Scientist: The target is a MaoC-like domain-containing protein from Pseudomonadota: MMAINVGDVIFRVEVPGSSPEAIALFSVATEDPNPIHVDPEFARECGFDQVIQQGPMTTAHFAQLLTKRFGIERLVSLDLAFTAPVFPNESLTMTATVVDVDDQIRLQLASVKASGVQTAKGTASIALKDD

The starting design is an 81-residue minibinder: MEYRIKVIFEGLKKAKLPPLPFNFLLRLKSLAKNNEGFEVRIEEEIDGKVKTTTYYRKDNKLITKIEDAEGKIKIKEEELD

Co-folded model of the target and the binder:
């Protein structure tokens, strides 16, 4: 059993950008009526040059990465704040770093564009292995 | 803009998972099939307005309960095959 220590990087992964079509499909699948994700004219009226990706899509990528690393049974919670829009076809570097190991493993999460702009930050809690 | 999502996972056991690629919702049926006590609660907050979606298994169905910021509730049921 490998020890997990504060400061360990659990993953640093480049997640490929999503096409406008994938973003639209996600809205249908999640029943998200917000036009900012599917209507370029509406997005432009809101001040964006393109539709924007949903926060839940980023959340889903983190959940997938954490589940792959720890198993679904150890994933306790995931809490993200979204700090900048993600446009179609923008790849994101997603990182999880251990910030505490006590009754649970606490991770700091970050999602960053190639430009260096942070699009999401937050935390995840992971149950210790026998739980 | 203040935009946060919190997801809480309860009652999940070791599951034979397909990964969650980029559509978190599409994987919930697989989780529900493999976890009788399953519950996932998602709290989405945009500018102080919170929408809560709860997914759980009841009687071989995936139940989706959505409560919007005004307290209005919508319930959807899907059979698990």
């Amino acid at each position: 059993m490998m020890a997990i220590n504060v400061g360990d990087v659990i993953f640093r992964v480049e997640v490929p950008g999503s096409s406008p079509e994938a973003i639209a499909l996600f809205s249908v699948a999640t029943e998200d009526p917000n036009p900012i994700h599917v209507d370029p004219e509406f997005a432009r009226e809101c001040g964006f040059d393109q539709v924007i990706q949903q926060g839940p899509m980023t959340t889903a990528h983190f959940a997938q990465l954490l589940t792959k690393r720890f198993g679904i049974e150890r994933l306790v919670s995931l809490d993200l704040a979204f700090t900048a829009p993600v446009f179609p076809n923008e790849s994101l570097t997603m990182t999880a770093t251990v910030v505490d190991v006590d009754d649970q493993i606490r991770l700091q999460l970050a999602s960053v564009k190639a430009s260096g702009v942070q699009t999401a930050k937050g935390t995840a809690s992971i149950a210790l292995k026998d739980d | 803009m203040e935009y946060r999502i919190k997801v809480i996972f309860e009652g999940l056991k070791k599951a034979k998972l397909p990964p969650l690629p980029f559509n978190f919702l599409l994987r919930l049926k697989s989780l529900a099939k493999n976890n009788e006590g399953f519950e996932v609660r998602i709290e989405e907050e945009i500018d102080g307005k919170v929408k809560t979606t709860t997914y759980y298994r009841k009687d071989n169905k995936l139940i989706t309960k959505i409560e919007d910021a005004e307290g209005k509730i919508k319930i959807k049921e899907e059979e698990l095959d």

How does it sit?

Colleague: Every structure here is modelled, so each effect on binding is a prediction, not a measurement. The binder's first strand pairs with a target strand, with backbone hydrogen bonds from binder Tyr3, Ile5, Val7 and Phe9 to target Phe82, Leu80, Leu78 and Val76, respectively. Binder Arg4 and Lys76 form salt bridges with target Asp79 and Glu31. The following loop and first helix of the binder rest against the target's helices.

Scientist: Binder Tyr3 packs on target Gly55 and Phe82 and hydrogen-bonds to the Gly55 backbone. Explain what Y3F does to binding.

Colleague: It is predicted to impair binding. Phe3 keeps its packing and strand pairing with Phe82 but loses Gly55. The missing hydroxyl probably matters, since it can anchor the ring to the target's backbone.

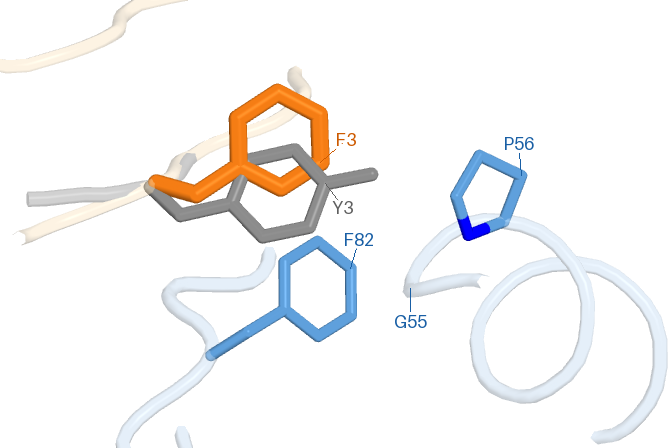
Y3F beside target Gly55, Pro56 and Phe82, with the old side chain gray, the new one orange and target residues blue. Only one of the repeated predictions is pictured each time, with dashes for its possible hydrogen bonds; the text counts only contacts that most of the models share.

Scientist: Phe24, in the binder's first helix, rests on target Ala63. Would an F24E mutant lose grip?

Colleague: Yes, its predicted grip loosens sharply, and no reliable pose emerges. Burying a charge against a nonpolar patch is a likely cost.

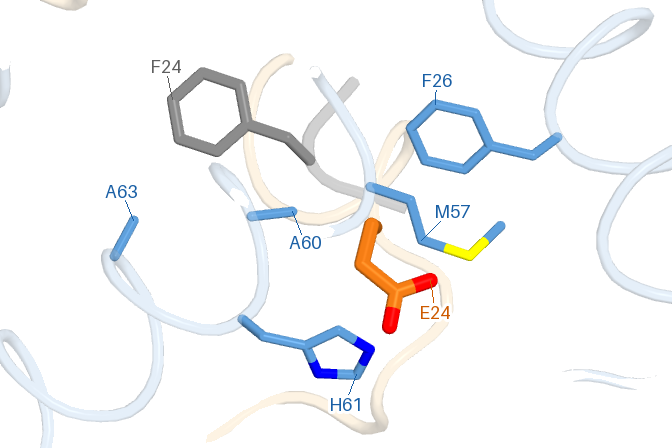
F24E overlaid on the earlier pose, near target Ala60, His61 and Ala63.

Scientist: Binder Val7 pairs with target Leu78, and loop residue Pro21 grazes target His61 and Gln64. Does V7F with P21H make a weaker binder?

Colleague: Yes, weaker in the prediction, with an uncertain placement. Both replacements add bulk and could crowd the interface, but their effects can't be separated.

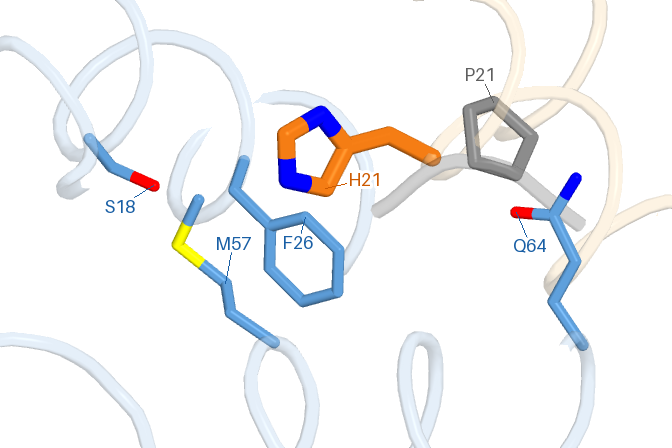
P21H near target Phe26, Met57 and Gln64.

Scientist: I only have budget for mutants that improve binding. Binder Leu12 touches target Ile72, and Phe24 touches Ala63. Does L12S with F24P qualify?

Colleague: It doesn't; predicted binding is about flat. Ser12 has no lasting contact, while Pro24 settles on target Ala60 and His61. Binder Leu25, Arg27 and Leu31 pick up target Phe26, Gln64 and Ile72, respectively, which may offset the losses.

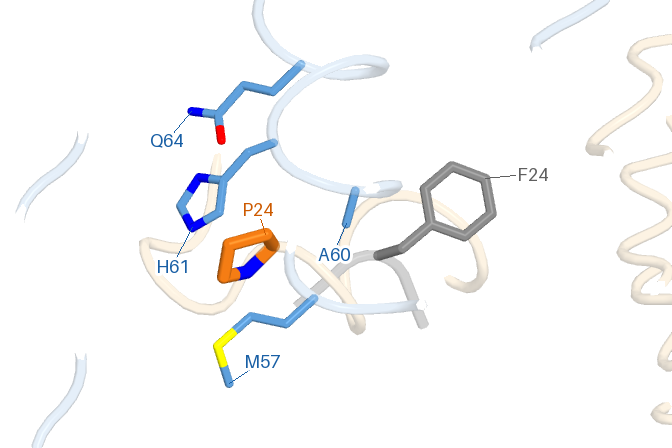
F24P near target Met57, Ala60 and His61, with the old binder overlaid on the new pose.

Scientist: Leu20, in the binder's loop, leans on target Gln64. What does L20A do?

Colleague: Modelled binding drops, and the pose becomes doubtful. Alanine may be too small to support the loop against this helix.

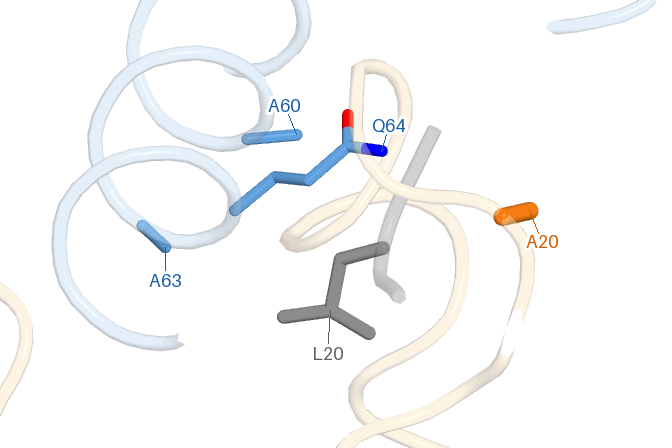
L20A overlaid on the earlier pose, near target Ala60, Ala63 and Gln64.

Scientist: Binder Phe9 packs on target Leu75 and Val76, pairing with the latter. Would F9N loosen the grip?

Colleague: Yes, it is expected to loosen, with no dependable pose. A small polar amide is presumably a poor cover for those hydrophobic residues.

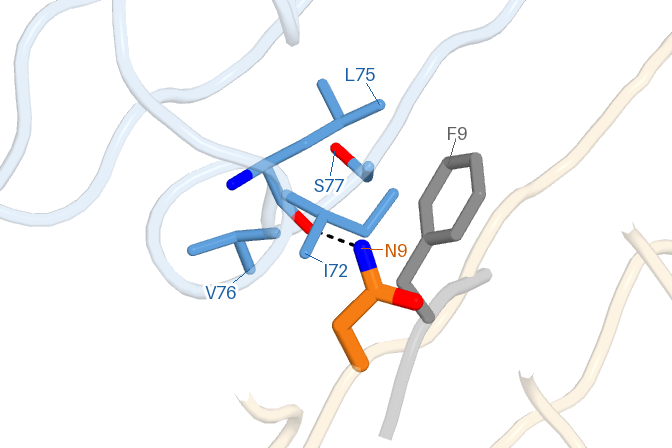
F9N near target Ile72, Leu75 and Val76.

Scientist: Binder Lys6 lies against target Asp79, and Glu44, on the second strand, brushes target Pro56. Does K6W with E44D weaken binding?

Colleague: Yes, greatly, by prediction, and the binder can't be placed reliably. Losing a positive charge beside Asp79 is a plausible cause, though E44D may contribute.

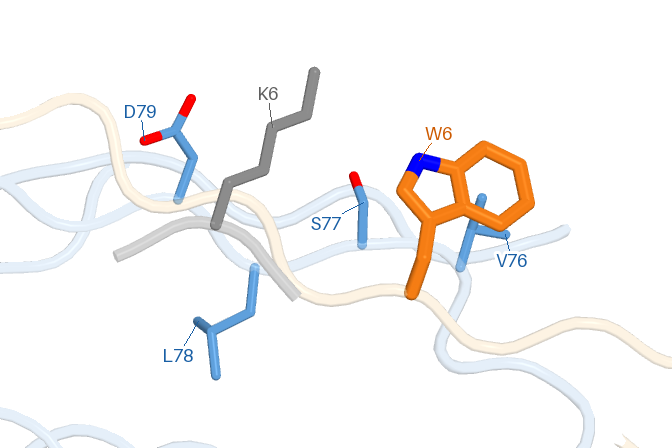
K6W overlaid on the earlier pose, near target Ser77, Leu78 and Asp79.

Scientist: Binder Phe22 sits on target Met57, and Phe24 on Ala63. Does F22H with F24M earn a place in my budget?

Colleague: It doesn't; computed binding falls steeply, leaving no trustworthy pose. Giving up both phenyl rings may strip too much hydrophobic packing, but I can't divide the blame.

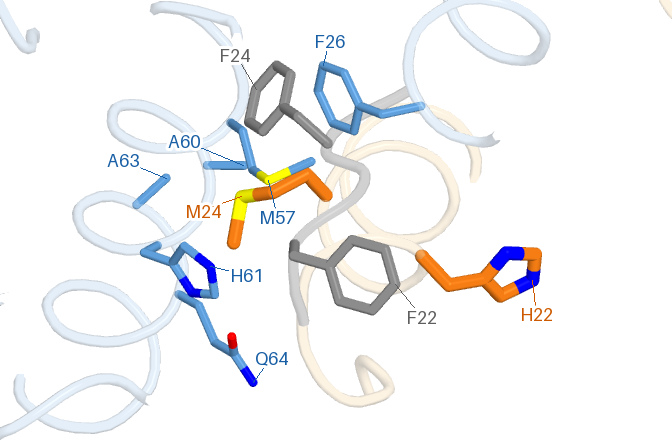
F22H and F24M overlaid on the earlier pose, near target Phe26, Met57 and Ala63.

Scientist: Binder Pro21 only skims target His61 and Gln64. Explain the effect of P21G.

Colleague: It is predicted to enhance binding, so this becomes the best design so far. Gly21 itself just grazes target Ala60 and Gln64. Binder Tyr3, Leu12 and Leu20 gain target Pro56, Glu73 and Thr67, respectively, although Ile5 leaves Gly55 and the Lys76 salt bridge disappears. Glycine's flexibility may let its neighbours settle.

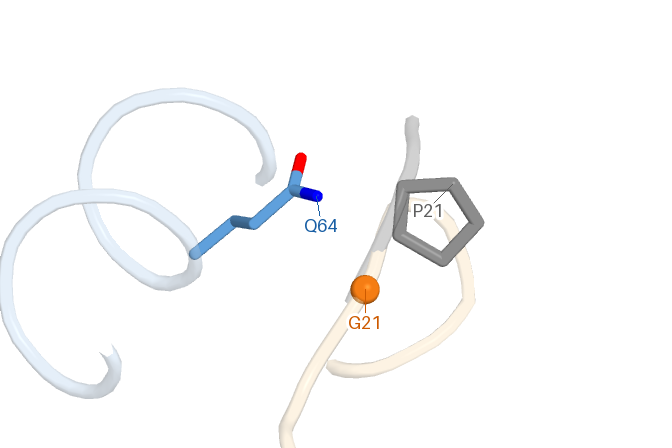
P21G beside target Gln64.

Scientist: With Gly21 carried forward, binder Leu12 packs on target Ile72 and Glu73. Would L12Y lose grip?

Colleague: Yes, the modelled grip loosens. Tyr12 leaves Ile72 and hardly reaches Glu73, suggesting that the long ring fits this spot poorly.

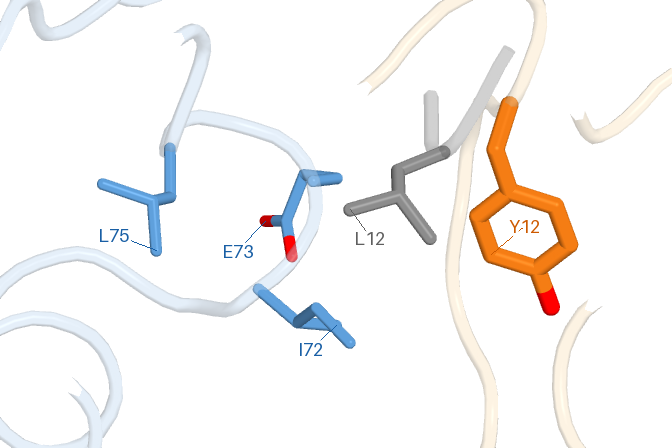
L12Y near target Ile72, Glu73 and Leu75.

Scientist: Binder Ile5 packs on target Pro56 and Phe82 and pairs with Leu80, while Val7 pairs with Leu78. Is the I5L and V7I mutant a weaker binder?

Colleague: Yes, it is predicted to be much weaker, with no settled pose. Such mild replacements suggest tight shape requirements along the strand, though this mutant alone can't say where.

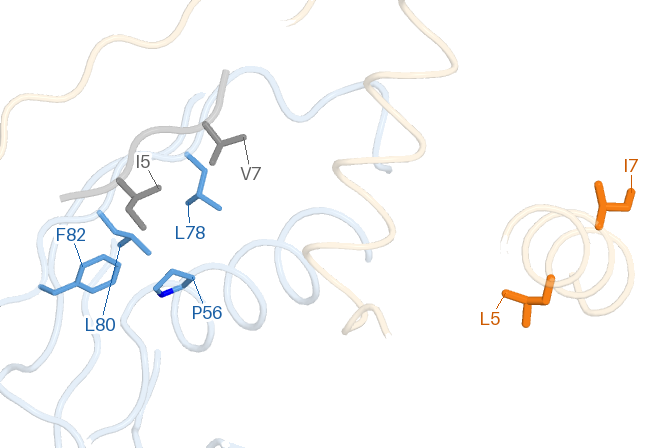
I5L and V7I overlaid on the earlier pose, near target Pro56, Leu78, Leu80 and Phe82.

Scientist: Binder Lys13 lightly touches target Glu73, and Leu25 now only brushes target Pro56. Is K13R with L25K worth my budget?

Colleague: No, expected binding drops a long way. The pose shifts, Arg13 still just skims Glu73, and Lys25 finds no stable partner. Binder Leu12 and Leu17 lose target Glu73 and Ile72. A charge facing the nonpolar surface around Pro56 may be responsible, but neither replacement is isolated.

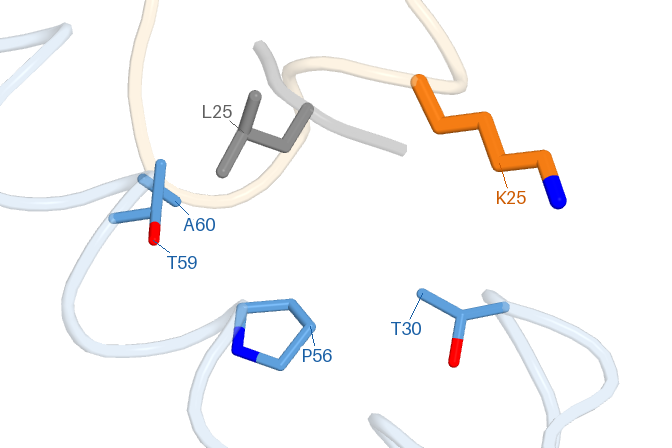
L25K near target Thr30, Pro56, Thr59 and Ala60.

Scientist: Binder Ile5 rests on target Pro56 and Phe82, and Lys13 grazes Glu73. What does I5L with K13E do?

Colleague: It greatly enhances predicted binding, and both replacements join the best design so far. Leu5 keeps the old contacts and adds target Thr59, while Glu13 has no steady contact. Binder Leu12 moves from target Ile72 to Val76, and Leu20 leaves Thr67. Leucine's reach may explain the gain, though K13E could share the credit. It also casts suspicion on V7I in the earlier pair.

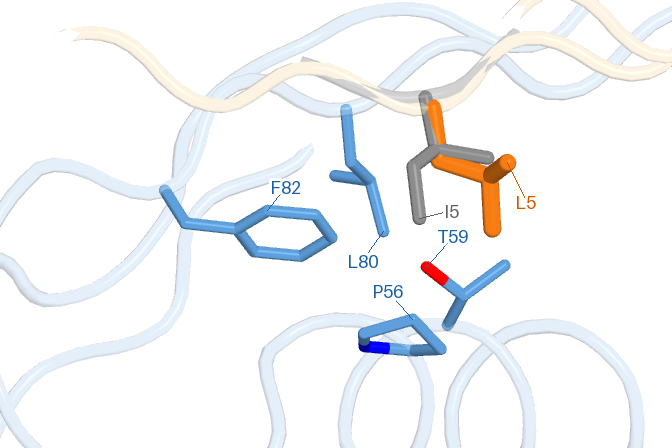
I5L among target Pro56, Thr59, Leu80 and Phe82.

Scientist: Binder Leu20 now packs on target Ile72. Would L20I cost any grip?

Colleague: No, the predicted grip tightens, making this the best design so far. The Ile20 backbone hydrogen-bonds to target Thr67, and binder Phe9 trades target Leu75 for Ile72. Isoleucine keeps the bulk that alanine lacks, and its branching near the backbone may position the loop for that bond.

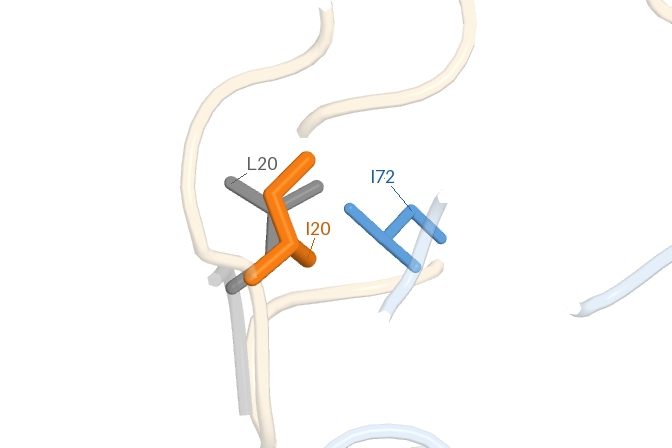
L20I beside target Ile72.

Scientist: Binder Lys6 lies on target Asp79, and Leu26, in the first helix, on target Ala29 and Thr30. Does K6R with L26N make binding weaker?

Colleague: Yes, far weaker as modelled, and the pose is unreliable. Arginine keeps the charge, so I suspect the loss of Leu26's hydrophobic packing, without being able to clear K6R.

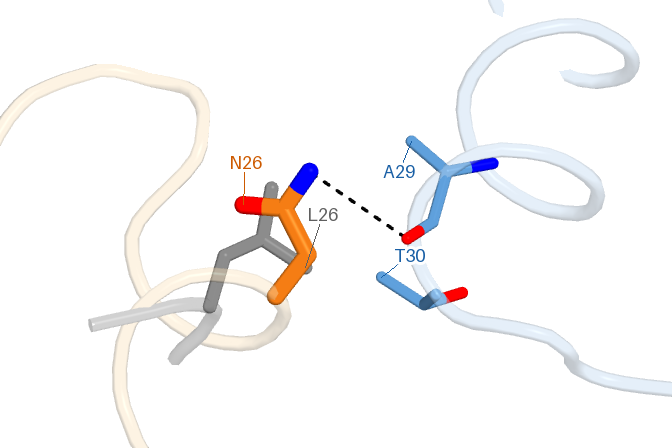
L26N near target Ala29 and Thr30.

Scientist: Binder Val7 makes its backbone bond with target Leu78. Does V7N qualify for my budget?

Colleague: It doesn't; predicted binding plunges. The binder adopts a different pose, where Asn7 holds no lasting contact. Valine favors strands much more than asparagine does, so the pairing may be destabilized. Mutants carrying the larger Phe or Ile also fare badly, so size may matter too.

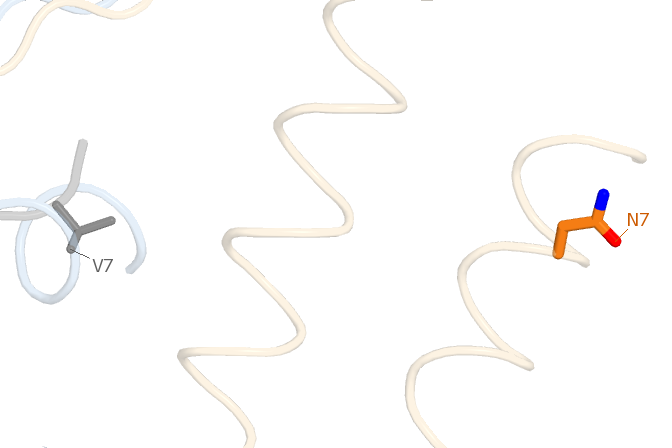
V7N with the old binder overlaid on the new pose and no target residue close enough to draw.

Scientist: Binder Phe9 packs on target Ile72 and pairs with Val76, while Phe22 nestles among target Phe26, Met57, Ala60 and His61. Explain what F9L with F22E does.

Colleague: It severely impairs computed binding, and no convincing pose remains. Glutamate would put a charge in a largely hydrophobic pocket, though the smaller Leu9 may also hurt.

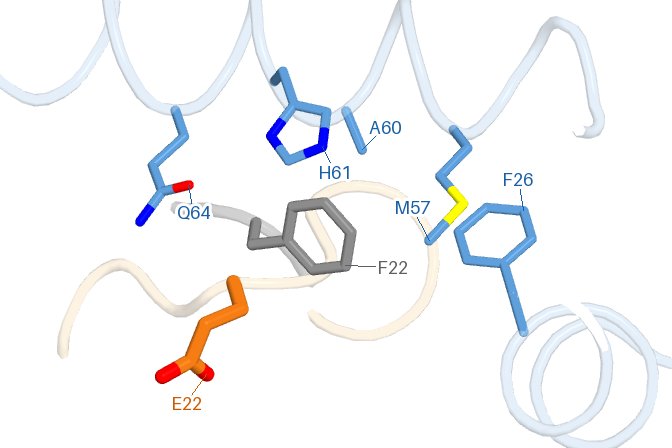
F22E near target Phe26, Met57, Ala60 and His61.

Scientist: Binder Leu12 now sits on target Glu73 and Val76. Would L12Y lose grip in this setting?

Colleague: Yes, the predicted grip loosens greatly. Tyr12 keeps Val76 and swaps Glu73 for Ala127, while binder Phe9 and Leu17 gain target Leu75 and Glu73. Those contacts don't explain the drop, but tyrosine does worse than leucine in both settings.

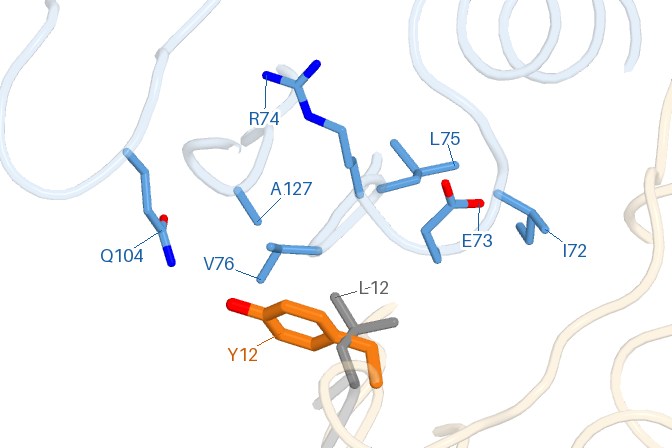
L12Y near target Glu73, Val76 and Ala127.

Scientist: Binder Leu5 packs on target Pro56, Thr59 and Phe82. Does going back with L5I make a weaker binder?

Colleague: Yes, a much weaker one by prediction. Ile5 retains Pro56, Phe82 and the Leu80 pairing but loses Thr59. Binder Phe9 and Leu12 rearrange around target Ile72 and Leu75, and Ile20 loses its bond to Thr67. This single replacement shows that leucine matters here, probably because its shape reaches Thr59 and seats the whole strand.

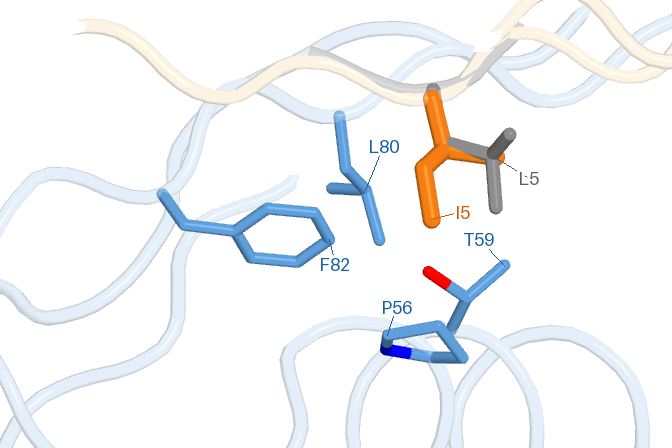
L5I among target Pro56, Thr59, Leu80 and Phe82.

Scientist: Which design is best overall?

Colleague: The one carrying I5L, K13E, L20I and P21G: MEYRLKVIFEGLEKAKLPPIGFNFLLRLKSLAKNNEGFEVRIEEEIDGKVKTTTYYRKDNKLITKIEDAEGKIKIKEEELD

Its modelled interface is confident, and it is predicted to bind far better than the start.

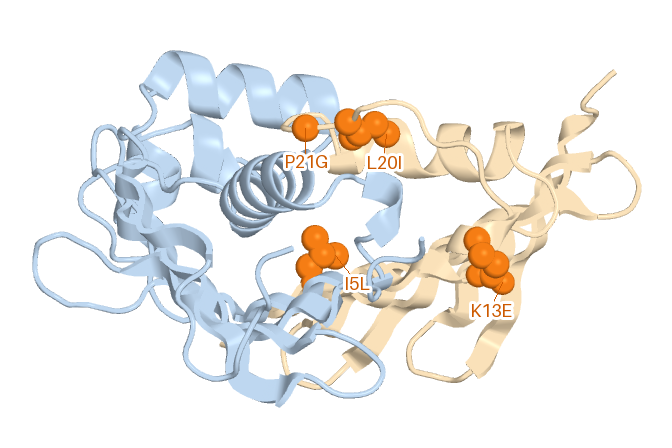
The whole final complex, with the target pale blue, the binder pale orange and side chains that differ from the start as orange spheres.

Scientist: So what does this target want from a binder?

Colleague: The predictions favor a strand paired with target Val76 through Phe82. On the binder, that means Tyr3 with its hydroxyl, Leu5 reaching target Thr59, a compact Val7 and a hydrophobic Phe9, with Arg4 and Lys6 beside target Asp79. In the loop, they favor leucine over tyrosine at 12, isoleucine at 20 and glycine at 21.

Against the target's helices, they favor nonpolar side chains: binder Phe22 in the pocket by target Met57, Phe24 by Ala63, Leu25 by Pro56 and Leu26 by Ala29. They argue against a charge at 24, asparagine at 7 or 9 and alanine at 20. Polar or charged residues at 22, 25 and 26 and extra bulk at 7 also look unfavorable, though that evidence comes only from paired replacements.